# Reading a nanobody interface on polyhydroxyalkanoic acid synthase

The surface this nanobody covers on polyhydroxyalkanoic acid synthase from Burkholderiales is mostly helical, with some loop and strand. It combines methionines and other nonpolar residues with several charged side chains.

Target sequence: MSDVKFSQAHTLGLEKARELAKQWAEDSAKKMGLECKHTEGADQDTITFERMGVNGLMTVTGTSFDLDVKLGMMMKAFKPMIESEIAKNLGRIIDKASGKA

Starting nanobody: QVKLQESGGGLVQPGESLTLSCAVSVRISIFKSMGWYRQAPGKQREMVASITRDGDTNYLDSVKGRFTVSRDNTKNTVKLQMNSLKPEDTAIYYCNAAYMYKFRLYDYWGQGTQVTVSS

Structure prediction before any mutation:
């Protein structure tokens, strides 16, 4: 089961969504000390995030962003901060690119 | 510079107790999460016990009821009381502490202290 879930629909198309996800993932990985792996596909991309106590998976399509994060026991203390930052930062980036910001 | 230094490891017989201590060079109130990991030869490092700034604790199932983690904000220490030690508790024990600021995770590790439970 995920400890943190984020989902947001969009109309950017996969190519633009991929670039936003890549930029967000690189910044987040640096801040959280995560190893990040991006796998591009025809209809969707996946980005995995990994460190001791954190495992995340982002799935990016032409119409959606979905992020699931599992937290080890010591990292669960940071769950509210992680949830808040994802909702504010990733959601704002998606909205801005969609012209809603 | 944040430094964590473990002490209290050693060689003991099954059924005996040890108290591990982790001395921290800064006020531990900044850390939202602290605790202990261990790593046996050839195995992955595993979380043993954690304690939050608010005093909530969590334990690995195999040590529940035998191990107790505590923190002392006045002395800047975290302790692990290990009772009823078993050979399978043999490992290097590492202290860990973490906080988050502006979505940046800062975590720190000690060098480890060896605990050996002979048969």
């Amino acid at each position: 089961m995920s400890d943190v879930k984020f989902s947001q629909a969009h109309t950017l198309g996969l190519e633009k969504a991929r670039e936003l996800a890549k930029q967000w993932a690189e910044d987040s990985a640096k801040k959280m000390g995560l190893e990040c792996k991006h796998t591009e596909g025809a209809d969707q991309d996946t980005i995995t995030f990994e460190r001791m106590g954190v495992n995340g998976l982002m799935t990016v399509t032409g119409t959606s962003f979905d992020l699931d994060v599992k937290l080890g026991m010591m990292m669960k203390a940071f769950k509210p901060m992680i949830e808040s930052e994802i909702a504010k930062n990733l959601g704002r980036i998606i909205d801005k690119a969609s012209g809603k910001a | 510079q944040v430094k964590l230094q473990e002490s209290g490891g050693g060689l003991v017989q099954p059924g005996e107790s040890l108290t591990l201590s982790c001395a921290v060079s800064v006020r531990i109130s900044i850390f939202k999460s602290m605790g202990w990991y261990r790593q046996a030869p050839g195995k992955q490092r595993e979380m043993v016990a954690s304690i939050t700034r608010d005093g909530d604790t969590n334990y690995l199932d195999s040590v529940k009821g035998r191990f107790t983690v505590s923190r002392d904000n006045t002395k800047n220490t975290v302790k692990l009381q290990m009772n009823s030690l078993k050979p399978e508790d043999t490992a290097i024990y590492y202290c860990n502490a973490a906080y988050m600021y502006k979505f940046r995770l800062y975590d720190y590790w000690g060098q480890g202290t060896q605990v050996t439970v002979s048969s």

All structures and binding changes here are computed predictions, not measurements. Numbering runs sequentially along each chain, without an antibody scheme. Each mutant is built from and compared with the running best, initially the starting nanobody.

## Tyr59 to Leu, Asn96 to Arg, Leu105 to Thr

Do these mutations compromise recognition of the target?

Result: Yes, predicted recognition suffers greatly. In the binder's CDR3 loop, Leu105 lies against target Met32, Arg51, Met75 and Phe78, and Asn96 against target Met74. CDR2's Tyr59 only grazes target Met73. The mutant cannot be placed reliably; adding polarity beside these nonpolar residues may be responsible.

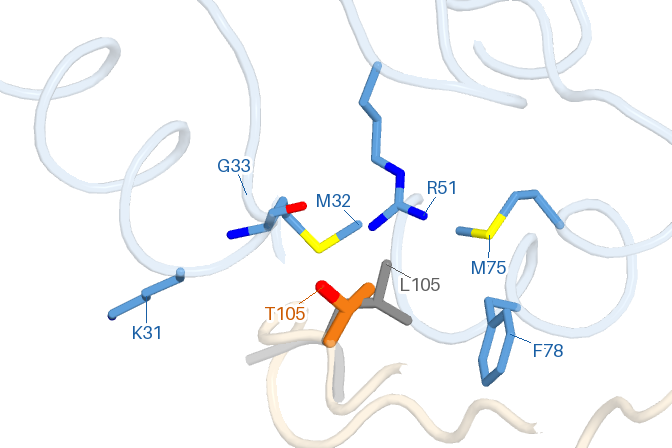
Leu105 to Thr overlaid on the earlier pose near target Met32, Met75 and Phe78, with the old side chain gray, the new orange and target residues blue. Throughout, dashed lines are the polar contacts of just the one model drawn; the discussion ignores those that don't recur across predictions.

## Tyr59 to His

True or false: this mutant binds less well than the running best.

Result: False; it is predicted to bind about as well. Either ring merely brushes target Met73, suggesting that this position contributes little. Tyr59 stays.

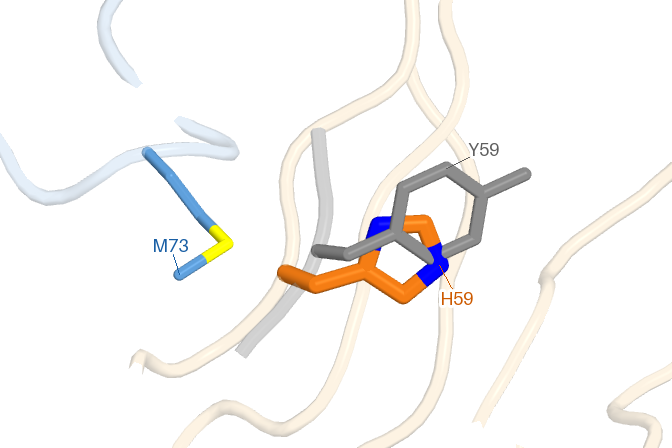
Tyr59 to His beside target Met73.

## Tyr59 to Trp, Leu105 to Trp

Would ordering this mutant give you a better binder?

Result: No, a far worse one is predicted. Trp59 remains peripheral. Trp105 keeps leucine's packing partners but loses the backbone hydrogen bond to target Lys31, perhaps because its bulky double ring displaces the loop.

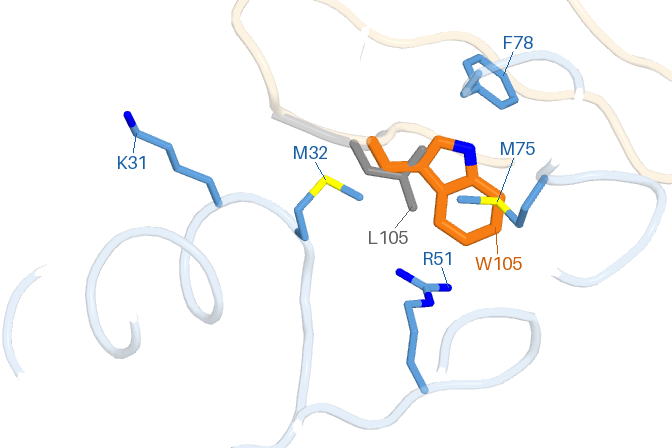
Leu105 to Trp among target Lys31, Met32, Arg51, Met75 and Phe78.

## Phe103 to Ile

Does this mutation compromise binding relative to the running best?

Result: Yes, modelled binding falls sharply. Phe103 in CDR3 rests on target Met32, Ile82 and Glu85, while isoleucine retains only Glu85. Branching close to the backbone, it may constrain the loop without supplying the ring's packing.

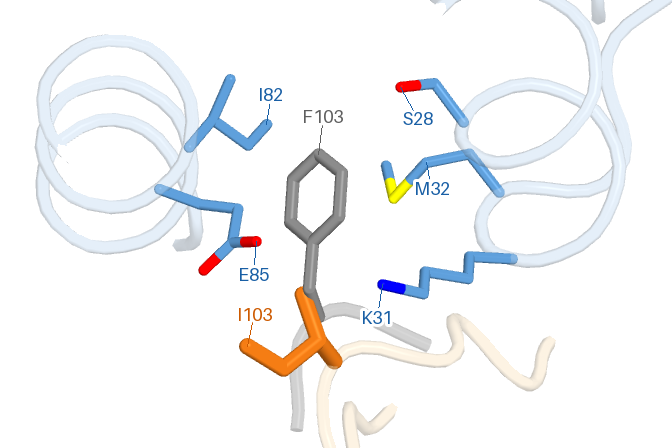
Phe103 to Ile near target Met32, Ile82 and Glu85.

## Lys102 to Trp, Phe103 to Tyr, Leu105 to Asp

After these CDR3 mutations, does binding go down?

Result: Yes, predicted binding drops steeply, and no dependable complex emerges. Binder Lys102 has no stable contact to lose. Asp105 would bring a charge into leucine's largely oily site, a plausible cause that cannot be separated from the two new rings.

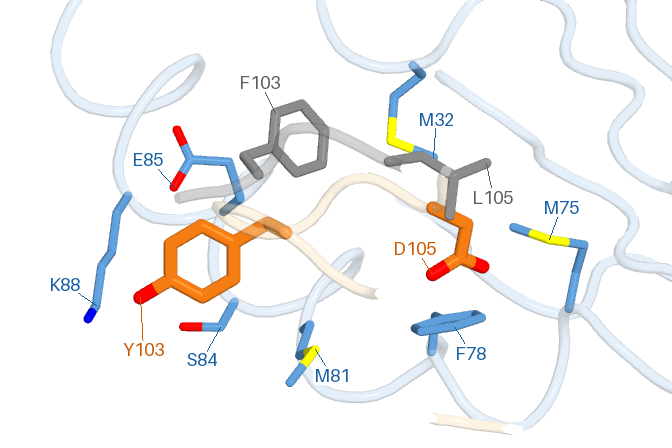
Phe103 to Tyr and Leu105 to Asp on the earlier pose, near target Met32, Phe78 and Glu85.

## Gly35 to Leu, Thr52 to Lys, Tyr59 to Val

Is recognition compromised by this combination?

Result: Yes, severely, in the prediction. The original CDR1 and CDR2 residues lightly touch target Met74, Ala77 and Met73, respectively. Larger side chains at 35 and 52 may not fit, though the mutant's placement is too uncertain to tell.

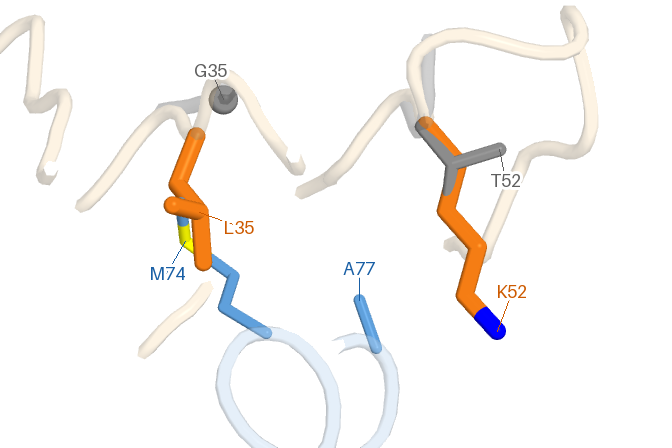
Thr52 to Lys and Gly35 to Leu on the earlier pose, beside target Met74 and Ala77.

## Asn58 to Asp, Tyr99 to Asn, Met100 to Leu

True or false: these mutations weaken binding.

Result: True, computed binding is much weaker. Asp58 in CDR2 still meets target Met73. In CDR3, Asn99 still skims target Phe78, and Leu100 still covers target Met32, Phe78, Met81 and Ile82. Nearby, binder Leu105 loses target Phe78 while binder Phe103 gains target Ile86. CDR3 may have shifted, but no single mutation can be blamed.

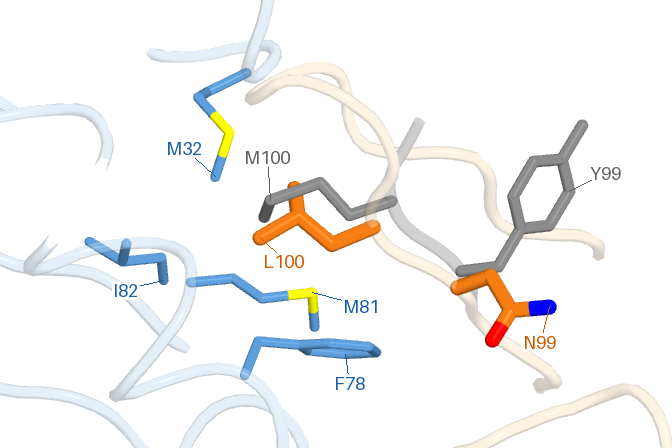
Met100 to Leu and Tyr99 to Asn near target Met32, Phe78, Met81 and Ile82.

## Arg104 to Glu

Would this swap give you a better binder?

Result: No, a worse one is expected. Both versions of this CDR3 residue lie against target Lys31. A negative charge might seem attractive beside lysine, and the contacts do not explain the loss.

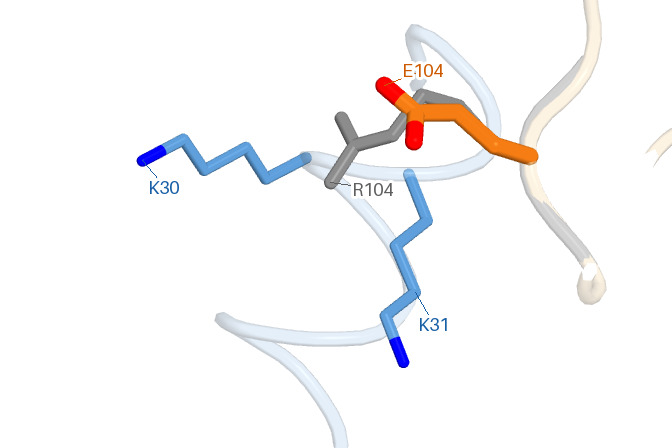
Arg104 to Glu beside target Lys30 and Lys31.

## Asp107 to Phe

Does this replacement set binding back?

Result: Yes, the predicted setback is large. Asp107 in CDR3 forms a salt bridge with target Arg51. Phenylalanine cannot supply that charge pairing, which may explain why the mutant finds no convincing fit.

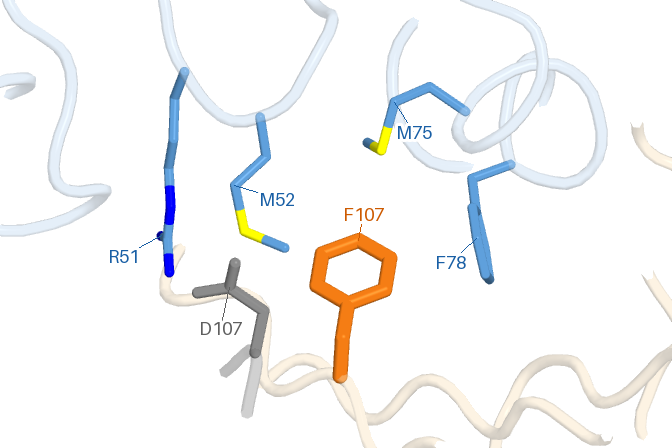
Asp107 to Phe near target Arg51, Met52 and Met75.

## Phe103 to Gly

Does binding fall after this mutation?

Result: No, predicted binding rises instead. Glycine gives up the ring's packing and only brushes target Lys31, Met32 and Glu85, but binder Arg104 gains a hydrogen bond to the backbone of target Lys30. Glycine may let the loop bend in a way isoleucine cannot. This mutant becomes the running best.

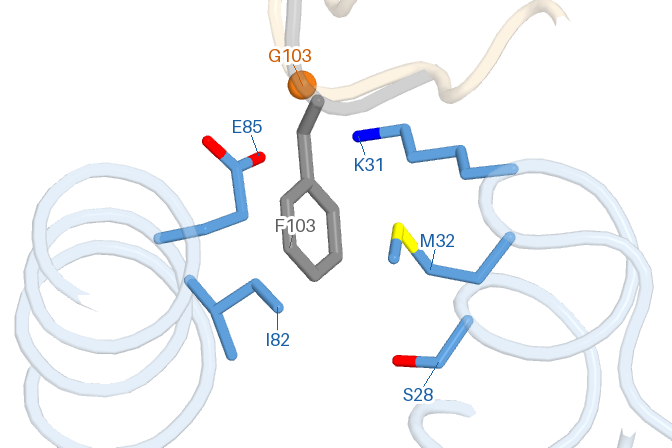
Phe103 to Gly near target Lys31, Met32, Ile82 and Glu85.

## Gly103 to Met, Leu105 to Thr

Does this pair compromise recognition?

Result: Yes, modelled recognition is far poorer, with no trustworthy arrangement of the complex. Methionine removes glycine's flexibility, and threonine offers less nonpolar surface than leucine to target Met32, Met75 and Phe78. Either could matter.

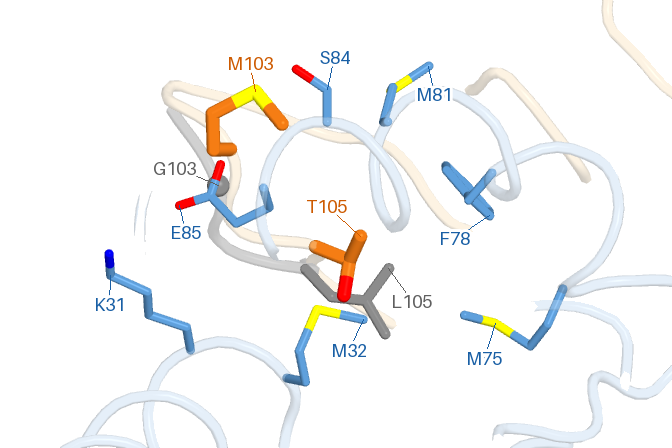
Leu105 to Thr and Gly103 to Met on the earlier pose, near target Met32, Phe78 and Glu85.

## Ser50 to Arg

True or false: this mutant falls short of the running best.

Result: True, it is predicted to bind less well. Ser50 in CDR2 touches target Met74, and arginine also reaches target Met73. Meanwhile binder Leu105 loses contact with target Arg51, which may offset the added packing.

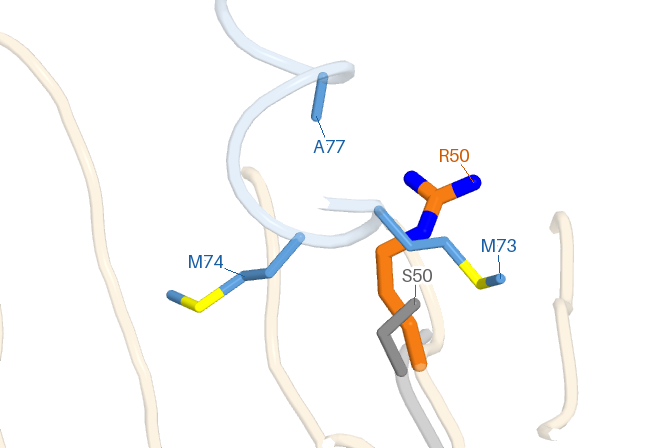
Ser50 to Arg beside target Met73, Met74 and Ala77.

## Ser33 to Thr, Leu105 to Lys

Would ordering this pair get you a better binder?

Result: No, the prediction is a much worse one, with its position unresolved. Ser33 in CDR1 hydrogen-bonds to the backbone of target Met74, where threonine's extra methyl might crowd. Lys105 would put a positive charge among nonpolar residues and near target Arg51.

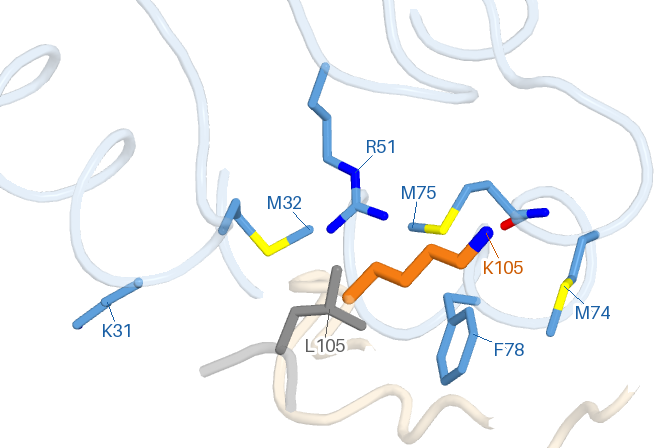
Leu105 to Lys on the earlier pose, among target Met32, Arg51, Met75 and Phe78.

## Gly35 to Tyr, Arg104 to Gln

Is binding compromised relative to the running best?

Result: Yes, computed binding is far weaker, and the docking is uncertain. Gly35 sits close to target Met74, probably leaving little room for a ring. Replacing Arg104 also puts its hydrogen bond to target Lys30 at risk.

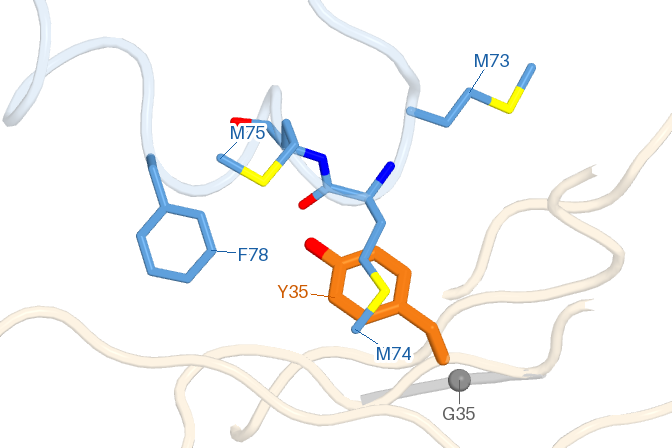
Gly35 to Tyr on the earlier pose, near target Met73, Met74 and Met75.

## Ser33 to Ala, Lys102 to Gly, Asp107 to Glu

With these mutations, does binding go down?

Result: No, it goes up in the model. Ala33 loses serine's hydrogen bond but stays against target Met74 and Phe78. Gly102 now grazes target Lys31 and Glu85, and Glu107 preserves the salt bridge to target Arg51.

Elsewhere, binder Arg104 loses its bond to target Lys30, and binder Leu105 its contact with target Arg51, so the contacts do not account for the gain. All three mutations enter the running best.

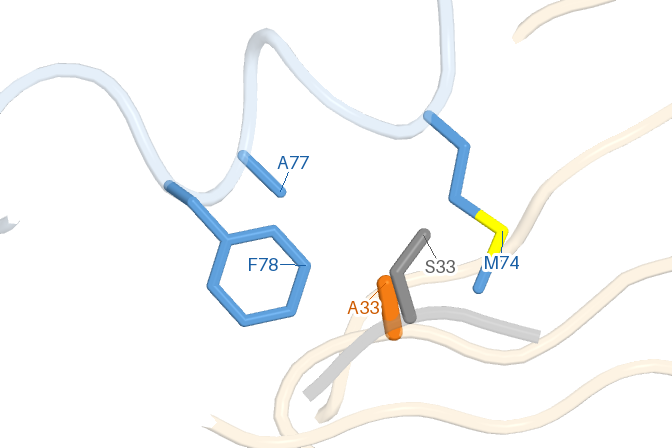
Ser33 to Ala beside target Met74, Ala77 and Phe78.

## Tyr59 to Glu, Glu107 to Trp

Does recognition suffer with this pair?

Result: Yes, predicted recognition suffers badly. Glu59 stays marginal. Trp107 leans on target Arg51 and Met75 but forfeits the salt bridge, the likeliest cause given the earlier phenylalanine here. Binder Met100 also loses target Met32, although binder Arg104 regains its bond to target Lys30.

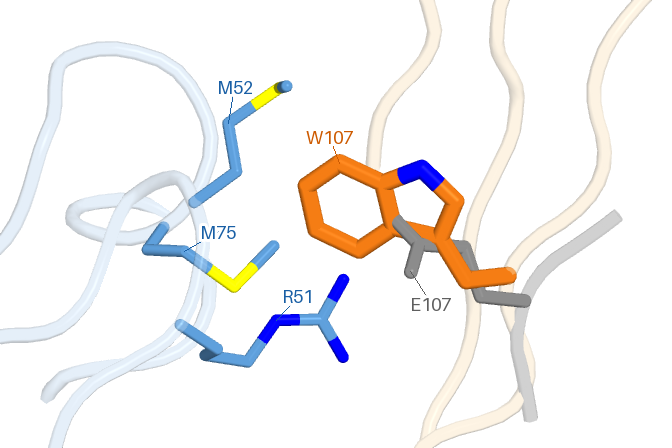
Glu107 to Trp near target Arg51, Met52 and Met75.

## Ser50 to Arg, Leu105 to Tyr

True or false: this mutant no longer binds as well as the running best.

Result: False; it is predicted to bind better. Arg50 extends beyond serine's contact with target Met74 to target Met73 and Ala77, and hydrogen-bonds to the Met73 backbone. Tyr105 keeps leucine's packing and its backbone bond to target Lys31, while restoring contact with target Arg51. Binder Lys32 and Asn96 lose target Ala77 and Met74, respectively.

Arg50 alone hurts an earlier design, so its effect may depend on Tyr105 or the intervening mutations, or tyrosine may carry the gain. Both are kept.

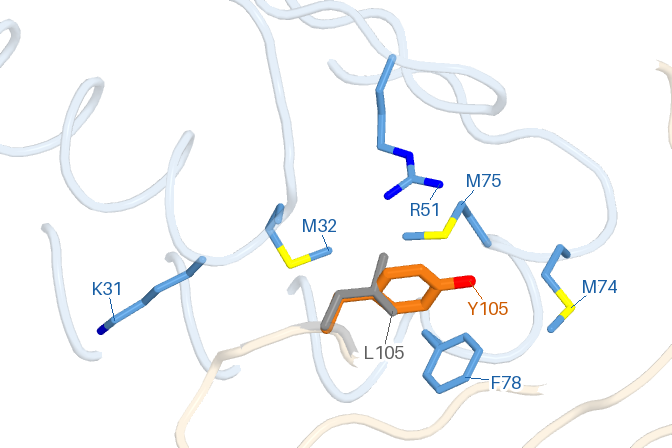
Leu105 to Tyr among target Lys31, Met32, Arg51, Met75 and Phe78.

## Ala98 to Tyr

Would this mutation give you a better binder than you have now?

Result: No, a far worse one is expected. Ala98 in CDR3 sits directly against target Phe78. The mutant has no well-defined placement, suggesting that a space suited to a methyl group cannot hold a ring.

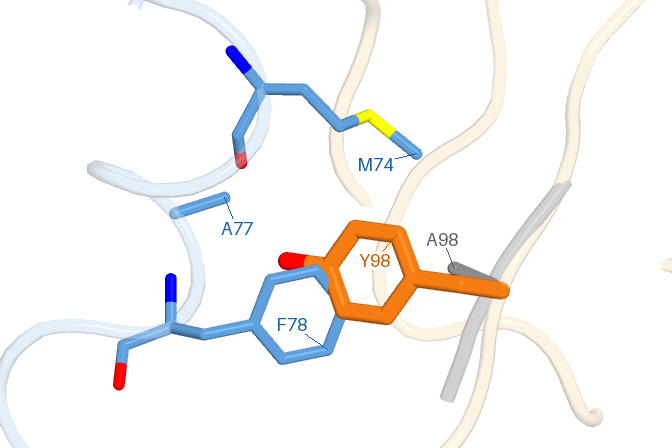
Ala98 to Tyr on the earlier pose, near target Met74, Ala77 and Phe78.

## Arg50 to Glu, Tyr99 to Glu, Arg104 to Pro

Do these mutations compromise binding?

Result: Yes, modelled binding weakens greatly. Glu50 retains only target Met74, and Pro104 only target Lys31, so both arginines' hydrogen bonds to the target backbone disappear. Glu99 still skims target Phe78, and binder Tyr37 gains target Met74. The missing bonds and proline's rigidity may all contribute.

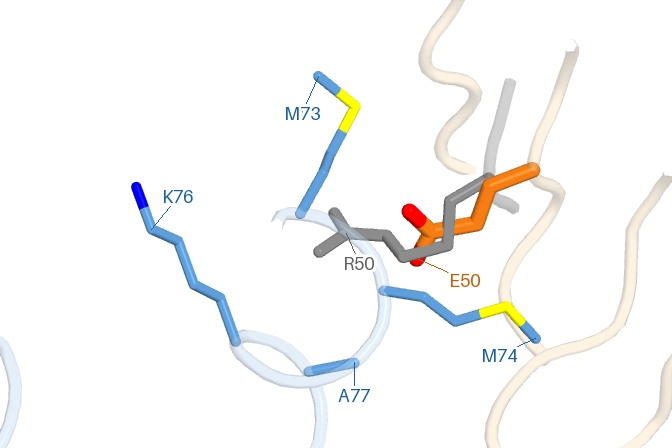
Arg50 to Glu near target Met73, Met74, Lys76 and Ala77.

## What this target wants from a binder

The best design overall carries Ser33 to Ala, Ser50 to Arg, Lys102 to Gly, Phe103 to Gly, Leu105 to Tyr and Asp107 to Glu. It is predicted to bind far better than the start, with a confidently modelled interface.

Final sequence: QVKLQESGGGLVQPGESLTLSCAVSVRISIFKAMGWYRQAPGKQREMVARITRDGDTNYLDSVKGRFTVSRDNTKNTVKLQMNSLKPEDTAIYYCNAAYMYGGRYYEYWGQGTQVTVSS

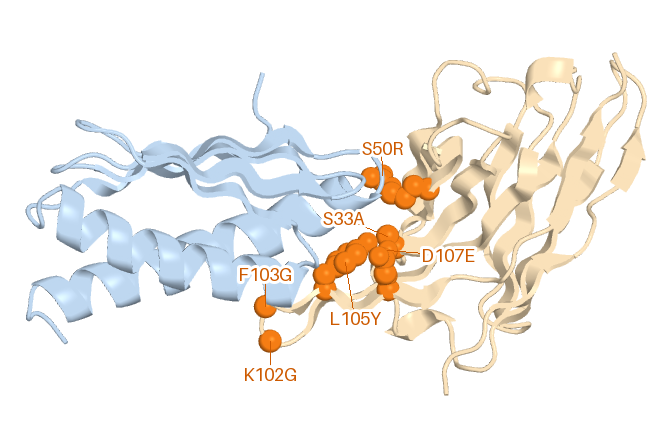
The final complex, with the target pale blue, the binder pale orange and mutated side chains as orange spheres.

The predictions favor nonpolar cover around target Met32 and Phe78, supplied by binder Met100 and by tyrosine or leucine at 105, with that residue's backbone bond to target Lys31 intact. Mutants with threonine, tryptophan or a charge at 105 fare poorly, though always alongside other mutations. The binder's framework adds packing, untested by mutation: Tyr37, Arg45 and Trp109 meet target Met52, and Met47 meets target Met73 and Met74.

Around this core, the predictions favor an acidic residue at binder position 107 to pair with target Arg51, and arginine at 104 to reach the target backbone. Arginine at 50 also bonds to the backbone, but its value appears to depend on context.

Elsewhere on the binder, they favor small residues: glycine at 103, the only improvement shown in isolation, along with Ala98 and, less certainly, Ala33 and Gly35. They argue against adding bulk at 35 or 98, placing isoleucine at 103, or trading the salt bridge at 107 for an aromatic ring.